Client: A cysteine lies among the phenylalanines of this site, on a bacterial ArsR family transcriptional regulator.

The target: MNDQCCQIFHALGDKTRLKILELLKEKEICVTDICTHFDMTQPSISHHLDILKRAGLVSSEKRGREVYYTFKKDILVECCGKQFSVFDLALKPK

My starting minibinder: SPIYEAMARQFLLTALGLRIAGHKRAEKLVNKGKDMVEREKKEGTPESRAIVKAFSAAIREFEQ

Co-folded model of the target and the binder:
């Protein structure tokens, strides 16, 4: 598993970050709107978004007074797809 | 067992990542994992119990 994939799995290893990605799977969303789905402060949500961004799982763009986040699905599919092949082969019936 | 715990966590995150990204193979992996756990429950050895425990813990960690 390469360094990018290791960073991706570290970033996925949190329930809040998994939920953030689920919110982003259909459309880009600004940080303010993301925060409405959590009982957490905006600085706390921004911390999670930074972890996802450093892993390459999301990108951000400032639009006026808001920062919008986009899910980089292809990055996640590539990393998890490689790992899927490992598990698919390893779990064949005996 | 730290090895089984690491493997179970990685397996679950792989399945969840594929599901979140909308990849159709996510459910295949979930079903394979469920089938494997059920087989290990029938074995009843110390190793099989460690495997089942590791997967149960991983599921509890990420249950929504």
């Amino acid at each position: 598993m390469n360094d990018q994939c290791c960073q991706i799995f570290h970033a996925l290893g949190d329930k809040t970050r998994l939920k953030i990605l689920e919110l982003l799977k259909e459309k880009e969303i600004c940080v303010t709107d993301i925060c409405t789905h959590f009982d957490m402060t905006q600085p706390s949500i921004s911390h999670h978004l930074d972890i996802l961004k450093r892993a390459g799982l999301v990108s951000s763009e400032k639009r006026g007074r808001e920062v919008y986040y986009t899910f980089k699905k292809d990055i996640l599919v590539e990393c998890c797809g490689k790992q899927f092949s490992v598990f698919d082969l390893a779990l064949k019936p005996k | 067992s730290p090895i089984y715990e690491a493997m179970a966590r990685q397996f679950l995150l792989t399945a969840l990542g594929l599901r979140i990204a909308g990849h159709k193979r996510a459910e295949k992996l979930v079903n394979k994992g469920k089938d494997m756990v059920e087989r290990e429950k029938k074995e009843g050895t110390p190793e099989s119990r460690a495997i089942v425990k590791a997967f149960s813990a991983a599921i509890r960690e990420f249950e929504q």

Consultant: Every structure and binding effect here is computed, not measured. Mutations are in the binder, and each mutant builds on the incumbent, the best design so far.

Client: Do F11D and A21Q leave binding unchanged? In the first helix, F11 rests on target F87 and L91, while A21 grazes target F71, K73, L76 and V77.

Consultant: No, predicted binding falls sharply, with no reliable pose. Both put polar groups against largely greasy surfaces, a likely cost.

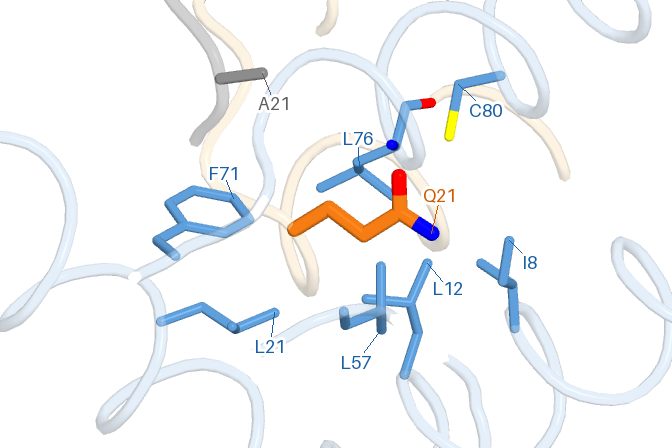
A21Q (old side chain gray, new orange), overlaid on the earlier pose near target L21, F71 and L76 (blue). Dashes in these pictures mark polar contacts in a single prediction; the text follows the consensus of the predictions, so the two can differ.

Client: Your best estimate for Q10M with L13S? Q10 touches target F9, Q83 and F87; L13 touches target F9, L12 and G13.

Consultant: They weaken binding, by this estimate. M10 trades target Q83 for M1, and S13 keeps only target F9, probably leaving that patch poorly covered.

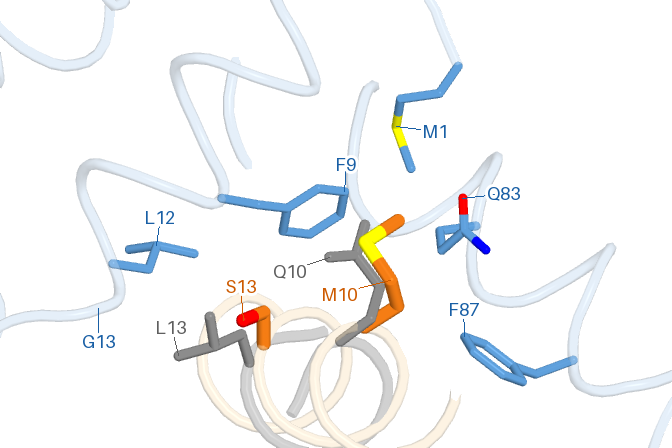
Q10M and L13S with target F9, L12 and F87.

Client: Quick question: do I20D and F62T improve binding? I20 meets target L18, L21 and F71; F62, in the third helix, meets target G13, D14 and L18.

Consultant: No, predicted binding is far worse, and placement is uncertain. Burying aspartate among hydrocarbons is probably costly, as losing the ring may be.

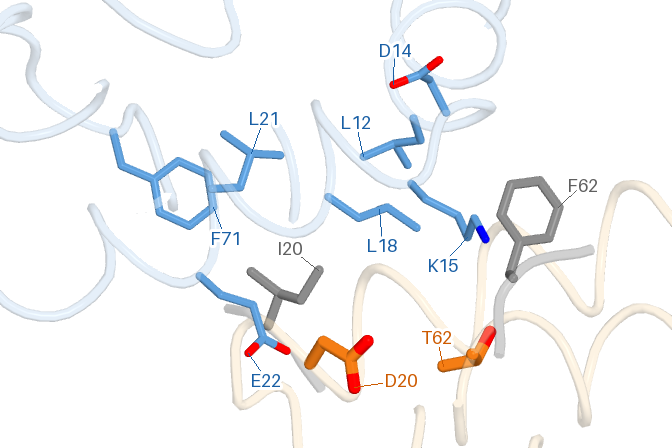
I20D and F62T, overlaid on the earlier pose near target D14, L18 and L21.

Client: I'm planning F11H and Q64S. F11 covers target F87 and L91; terminal Q64 has no lasting contact. What happens?

Consultant: Predicted binding decreases greatly, without a dependable pose. I suspect histidine is too polar to replace that phenylalanine.

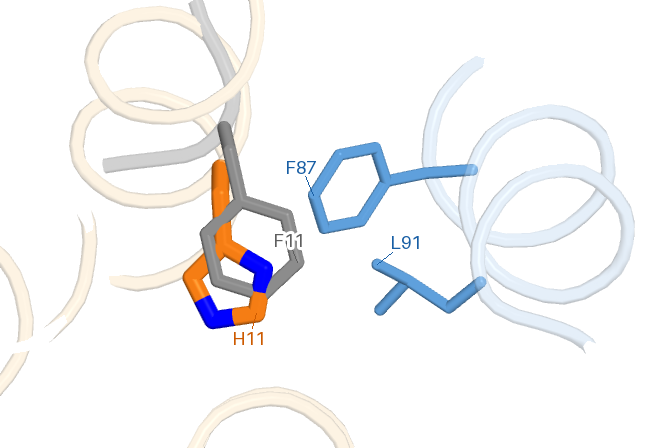
F11H with target F87 and L91.

Client: Do E27Q and K32R, in the second helix, leave binding unchanged? E27 makes no steady contact; K32 forms a salt bridge with target D88.

Consultant: No, predicted binding goes up, making this the incumbent. Q27 stays clear, while R32 keeps the bridge and reaches target L91. Binder R39 also hydrogen-bonds to that leucine's backbone. The extra contacts may help, though neither mutation is isolated.

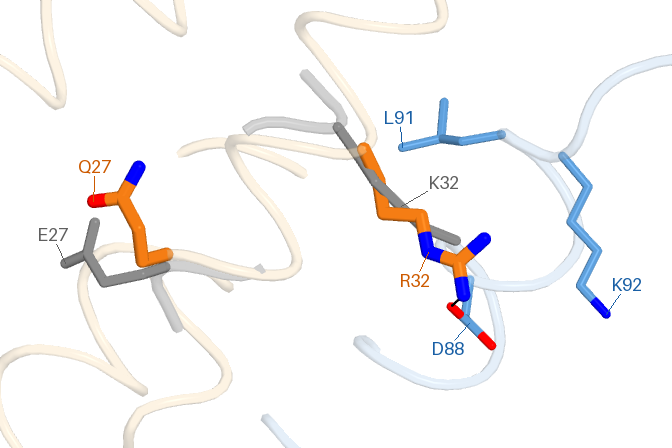
K32R and E27Q with target D88 and L91.

Client: How would you estimate L18F with R32K? Binder L18 lies against target C80 and F84; R32 touches target D88 and L91.

Consultant: Stronger, by this estimate, so both carry forward. K32 retains only the bridge, while F18 adds target G81. Since lysine merely returns, I suspect the ring, filling space beside a glycine.

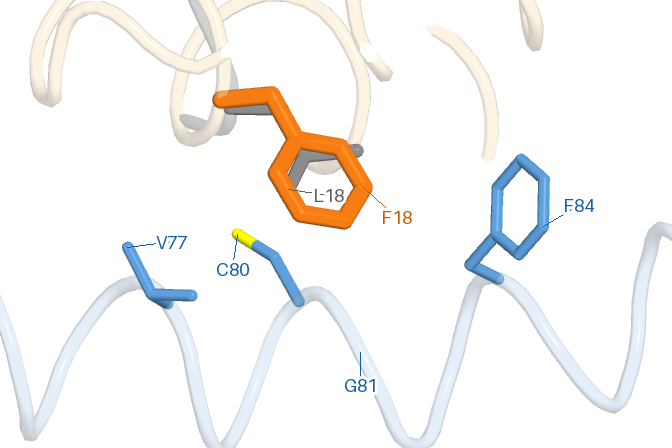
L18F with target C80, G81 and F84.

Client: Do M7L and R25M make it bind better? M7 brushes target F87, and R25 leans on target F84.

Consultant: No, it is predicted to bind worse. Both keep their partners, but binder Q10 loses target F9 and binder K28 loses target F84, perhaps through a small shift.

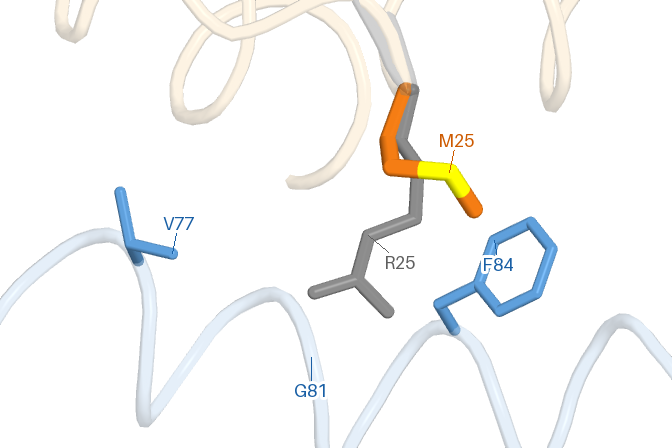
R25M with target V77, G81 and F84.

Client: Suppose I introduce I20V and A21Y. I20 sits on target L18, L21 and F71; A21 skims target F71, K73, L76 and V77.

Consultant: Predicted binding decreases steeply. V20 swaps target L18 for L76, and Y21 presses on target K73, L76 and V77. Binder H23 loses target V77, so tyrosine may crowd this corner.

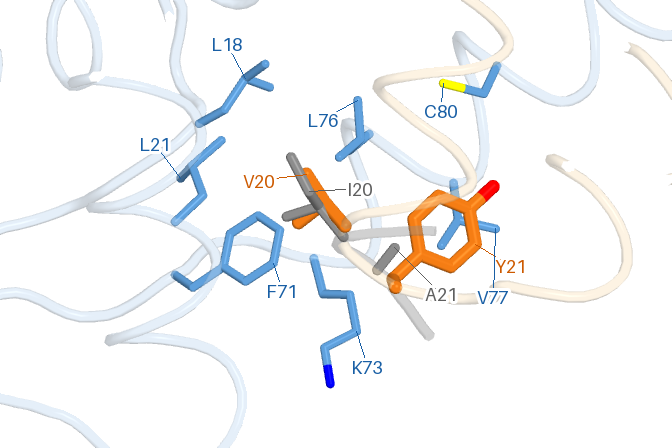
I20V and A21Y with target F71, K73, L76 and V77.

Client: Is binding unchanged by H23L and L29F? H23, in a loop, touches target V77; L29 touches target F84 and F87.

Consultant: No, predicted binding goes far down. Those contacts persist, but binder F11 loses target L91 and binder K28 loses target F84. The larger ring may displace its neighbors.

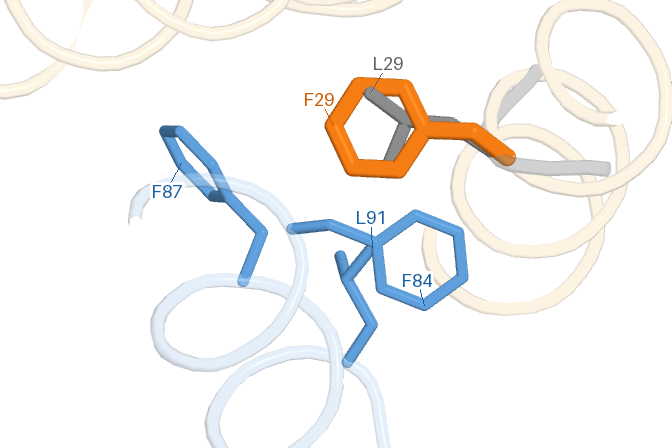
L29F with target F84, F87 and L91.

Client: Your estimate for G17E and L29I? G17 barely meets target L12, L76 and C80; L29 rests on target F84 and F87.

Consultant: Much weaker, by this estimate, and no trustworthy pose emerges. Glutamate probably finds neither room nor a charged partner there.

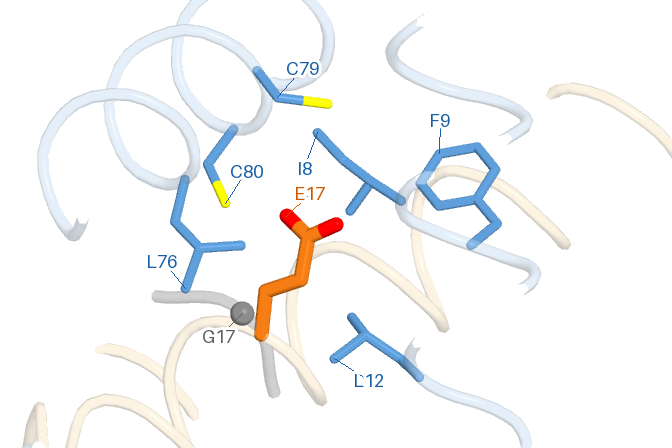
G17E with target L12, L76 and C80.

Client: Do M7L and R19L improve binding? M7 grazes target F87, and R19 grazes target K25.

Consultant: No, predicted binding is far worse, with no settled pose. Such light contacts don't explain it.

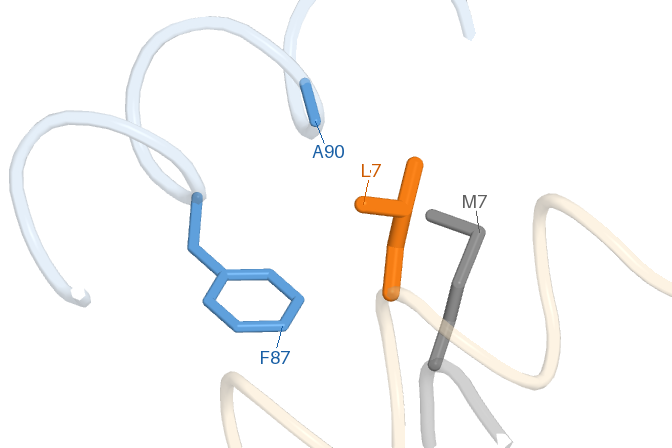
M7L with target F87 and A90.

Client: I'm considering R19Y and K32E. R19 brushes target K25; K32 pairs with target D88. What happens?

Consultant: Predicted binding drops heavily, leaving the pose uncertain. Glutamate may repel target D88, though losing R19 could also matter.

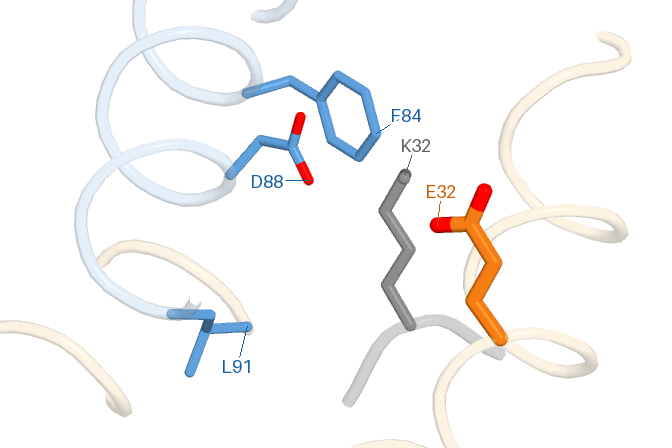
K32E with target F84, D88 and L91.

Client: Do M7Y and G17V leave binding unchanged? M7 skims target F87; G17 lies close to target L12, L76 and C80.

Consultant: No, predicted binding plunges, without a reliable pose. Both replacements for glycine accompany large losses, suggesting too little room even for a greasy side chain.

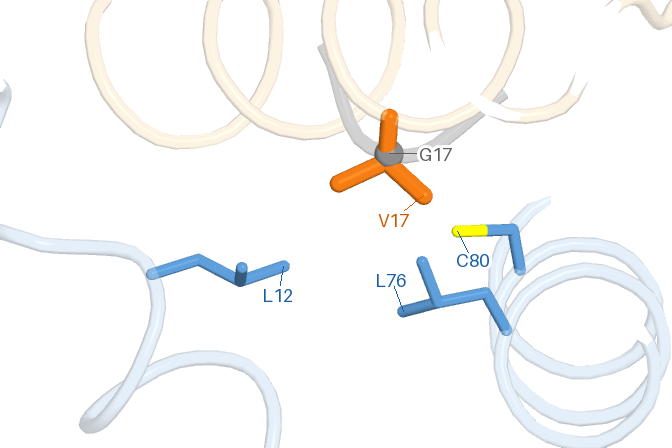
G17V with target L12, L76 and C80.

Client: What do you estimate for R9K and L13A? R9 barely reaches target G13; L13 covers target F9 and L12.

Consultant: Far weaker binding, by this estimate. K9 has no steady contact, and A13 loses target L12. Like serine, alanine seems too short.

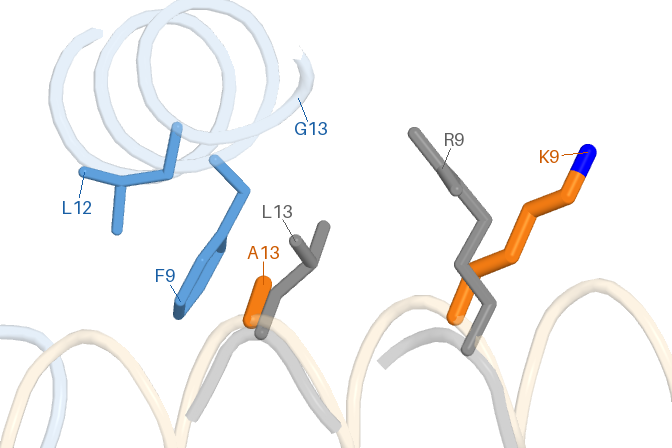
L13A and R9K with target F9, L12 and G13.

Client: Do I20V and K32L help binding? I20 contacts target L18, L21 and F71; K32 bridges to target D88.

Consultant: Yes, predicted binding goes up, giving a new incumbent. V20 touches target L21, E22 and F71, while L32 settles on target F84. Elsewhere, binder L16 gains target L18 and binder F55 gains target L91. Nonpolar packing apparently makes up for the bridge. Valine's presence here also points to A21Y in that earlier loss.

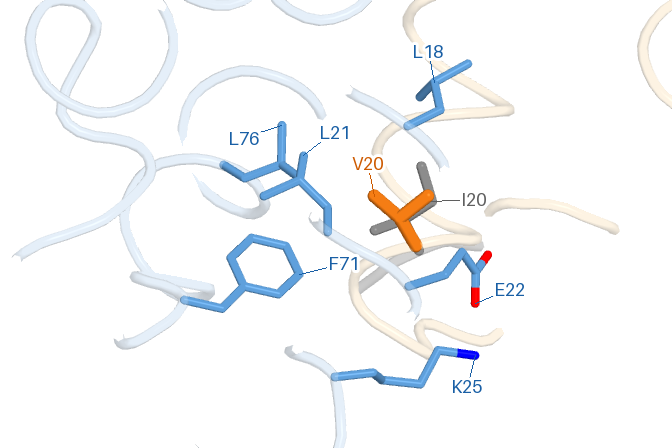
I20V with target L21, E22 and F71.

Client: What happens if I introduce Q10N and L29F? Q10 spans target F9, Q83 and F87; L29 meets target F84 and F87.

Consultant: Predicted binding decreases. N10 keeps only target F87, probably for lack of reach. F29 keeps both partners, but binder L32 leaves target F84.

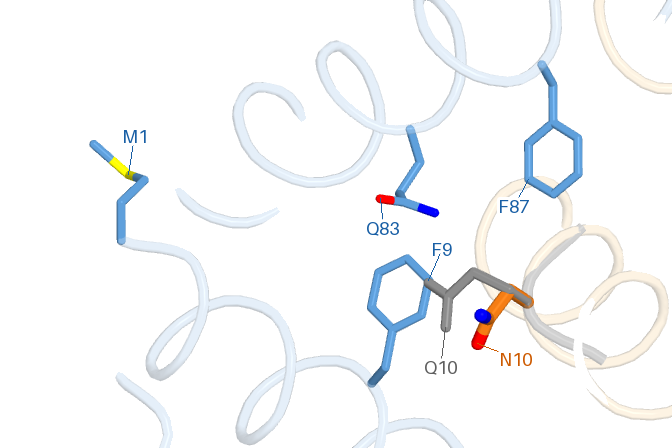
Q10N with target F9, Q83 and F87.

Client: Do Q10R and L29F, replacing those same residues, leave binding unchanged?

Consultant: No, predicted binding goes down. R10 trades target F9 for M1, and F29 again keeps its partners. Either could be responsible, as every mutant containing L29F loses ground.

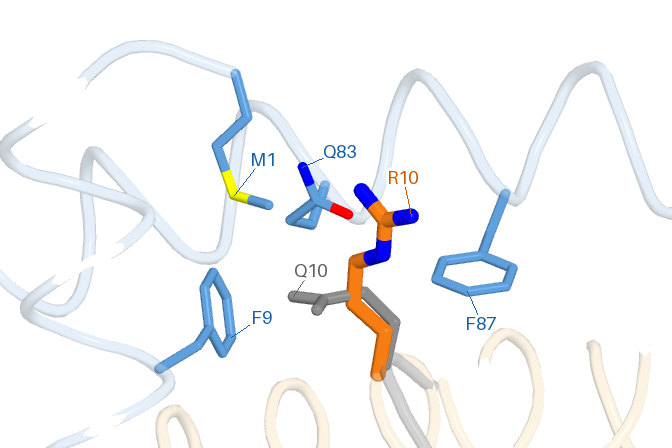
Q10R with target M1, F9, Q83 and F87.

Client: Which design is best overall?

Consultant: The incumbent, carrying L18F, I20V, E27Q and K32L. It is predicted to bind far better than the start, with a confidently modelled interface.

Its sequence: SPIYEAMARQFLLTALGFRVAGHKRAQKLVNLGKDMVEREKKEGTPESRAIVKAFSAAIREFEQ

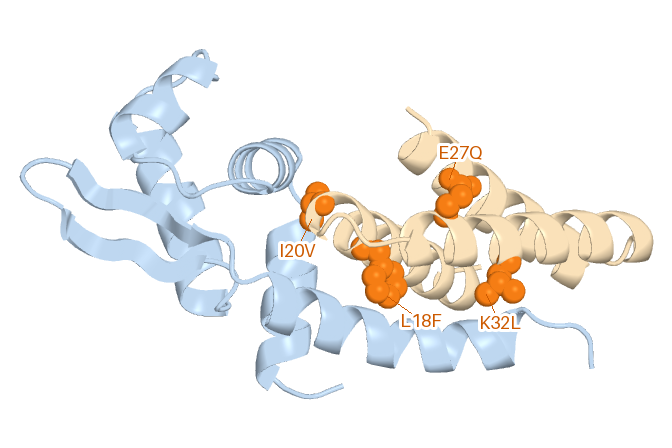
The final complex, with the target pale blue, the binder pale orange and changed side chains as orange spheres.

Client: So what does this target want?

Consultant: The predictions favor close nonpolar packing, although paired mutations leave individual credit uncertain. Target C80, F84, F87 and L91 suit phenylalanines at binder positions 11 and 18 and leucines at 29 and 32. Binder L13 covers target F9 and L12, while valine or isoleucine at 20 fits target L21 and F71. Keep glutamine at 10, reaching target F9, Q83 and F87, and R39, hydrogen-bonded to the target backbone.

The predictions also favor leaving binder G17 and A21 small and retaining M7 and R19. Avoid polar replacements at 11 and 20, short side chains at 13, a ring at 29, and a negative charge at 32 facing target D88.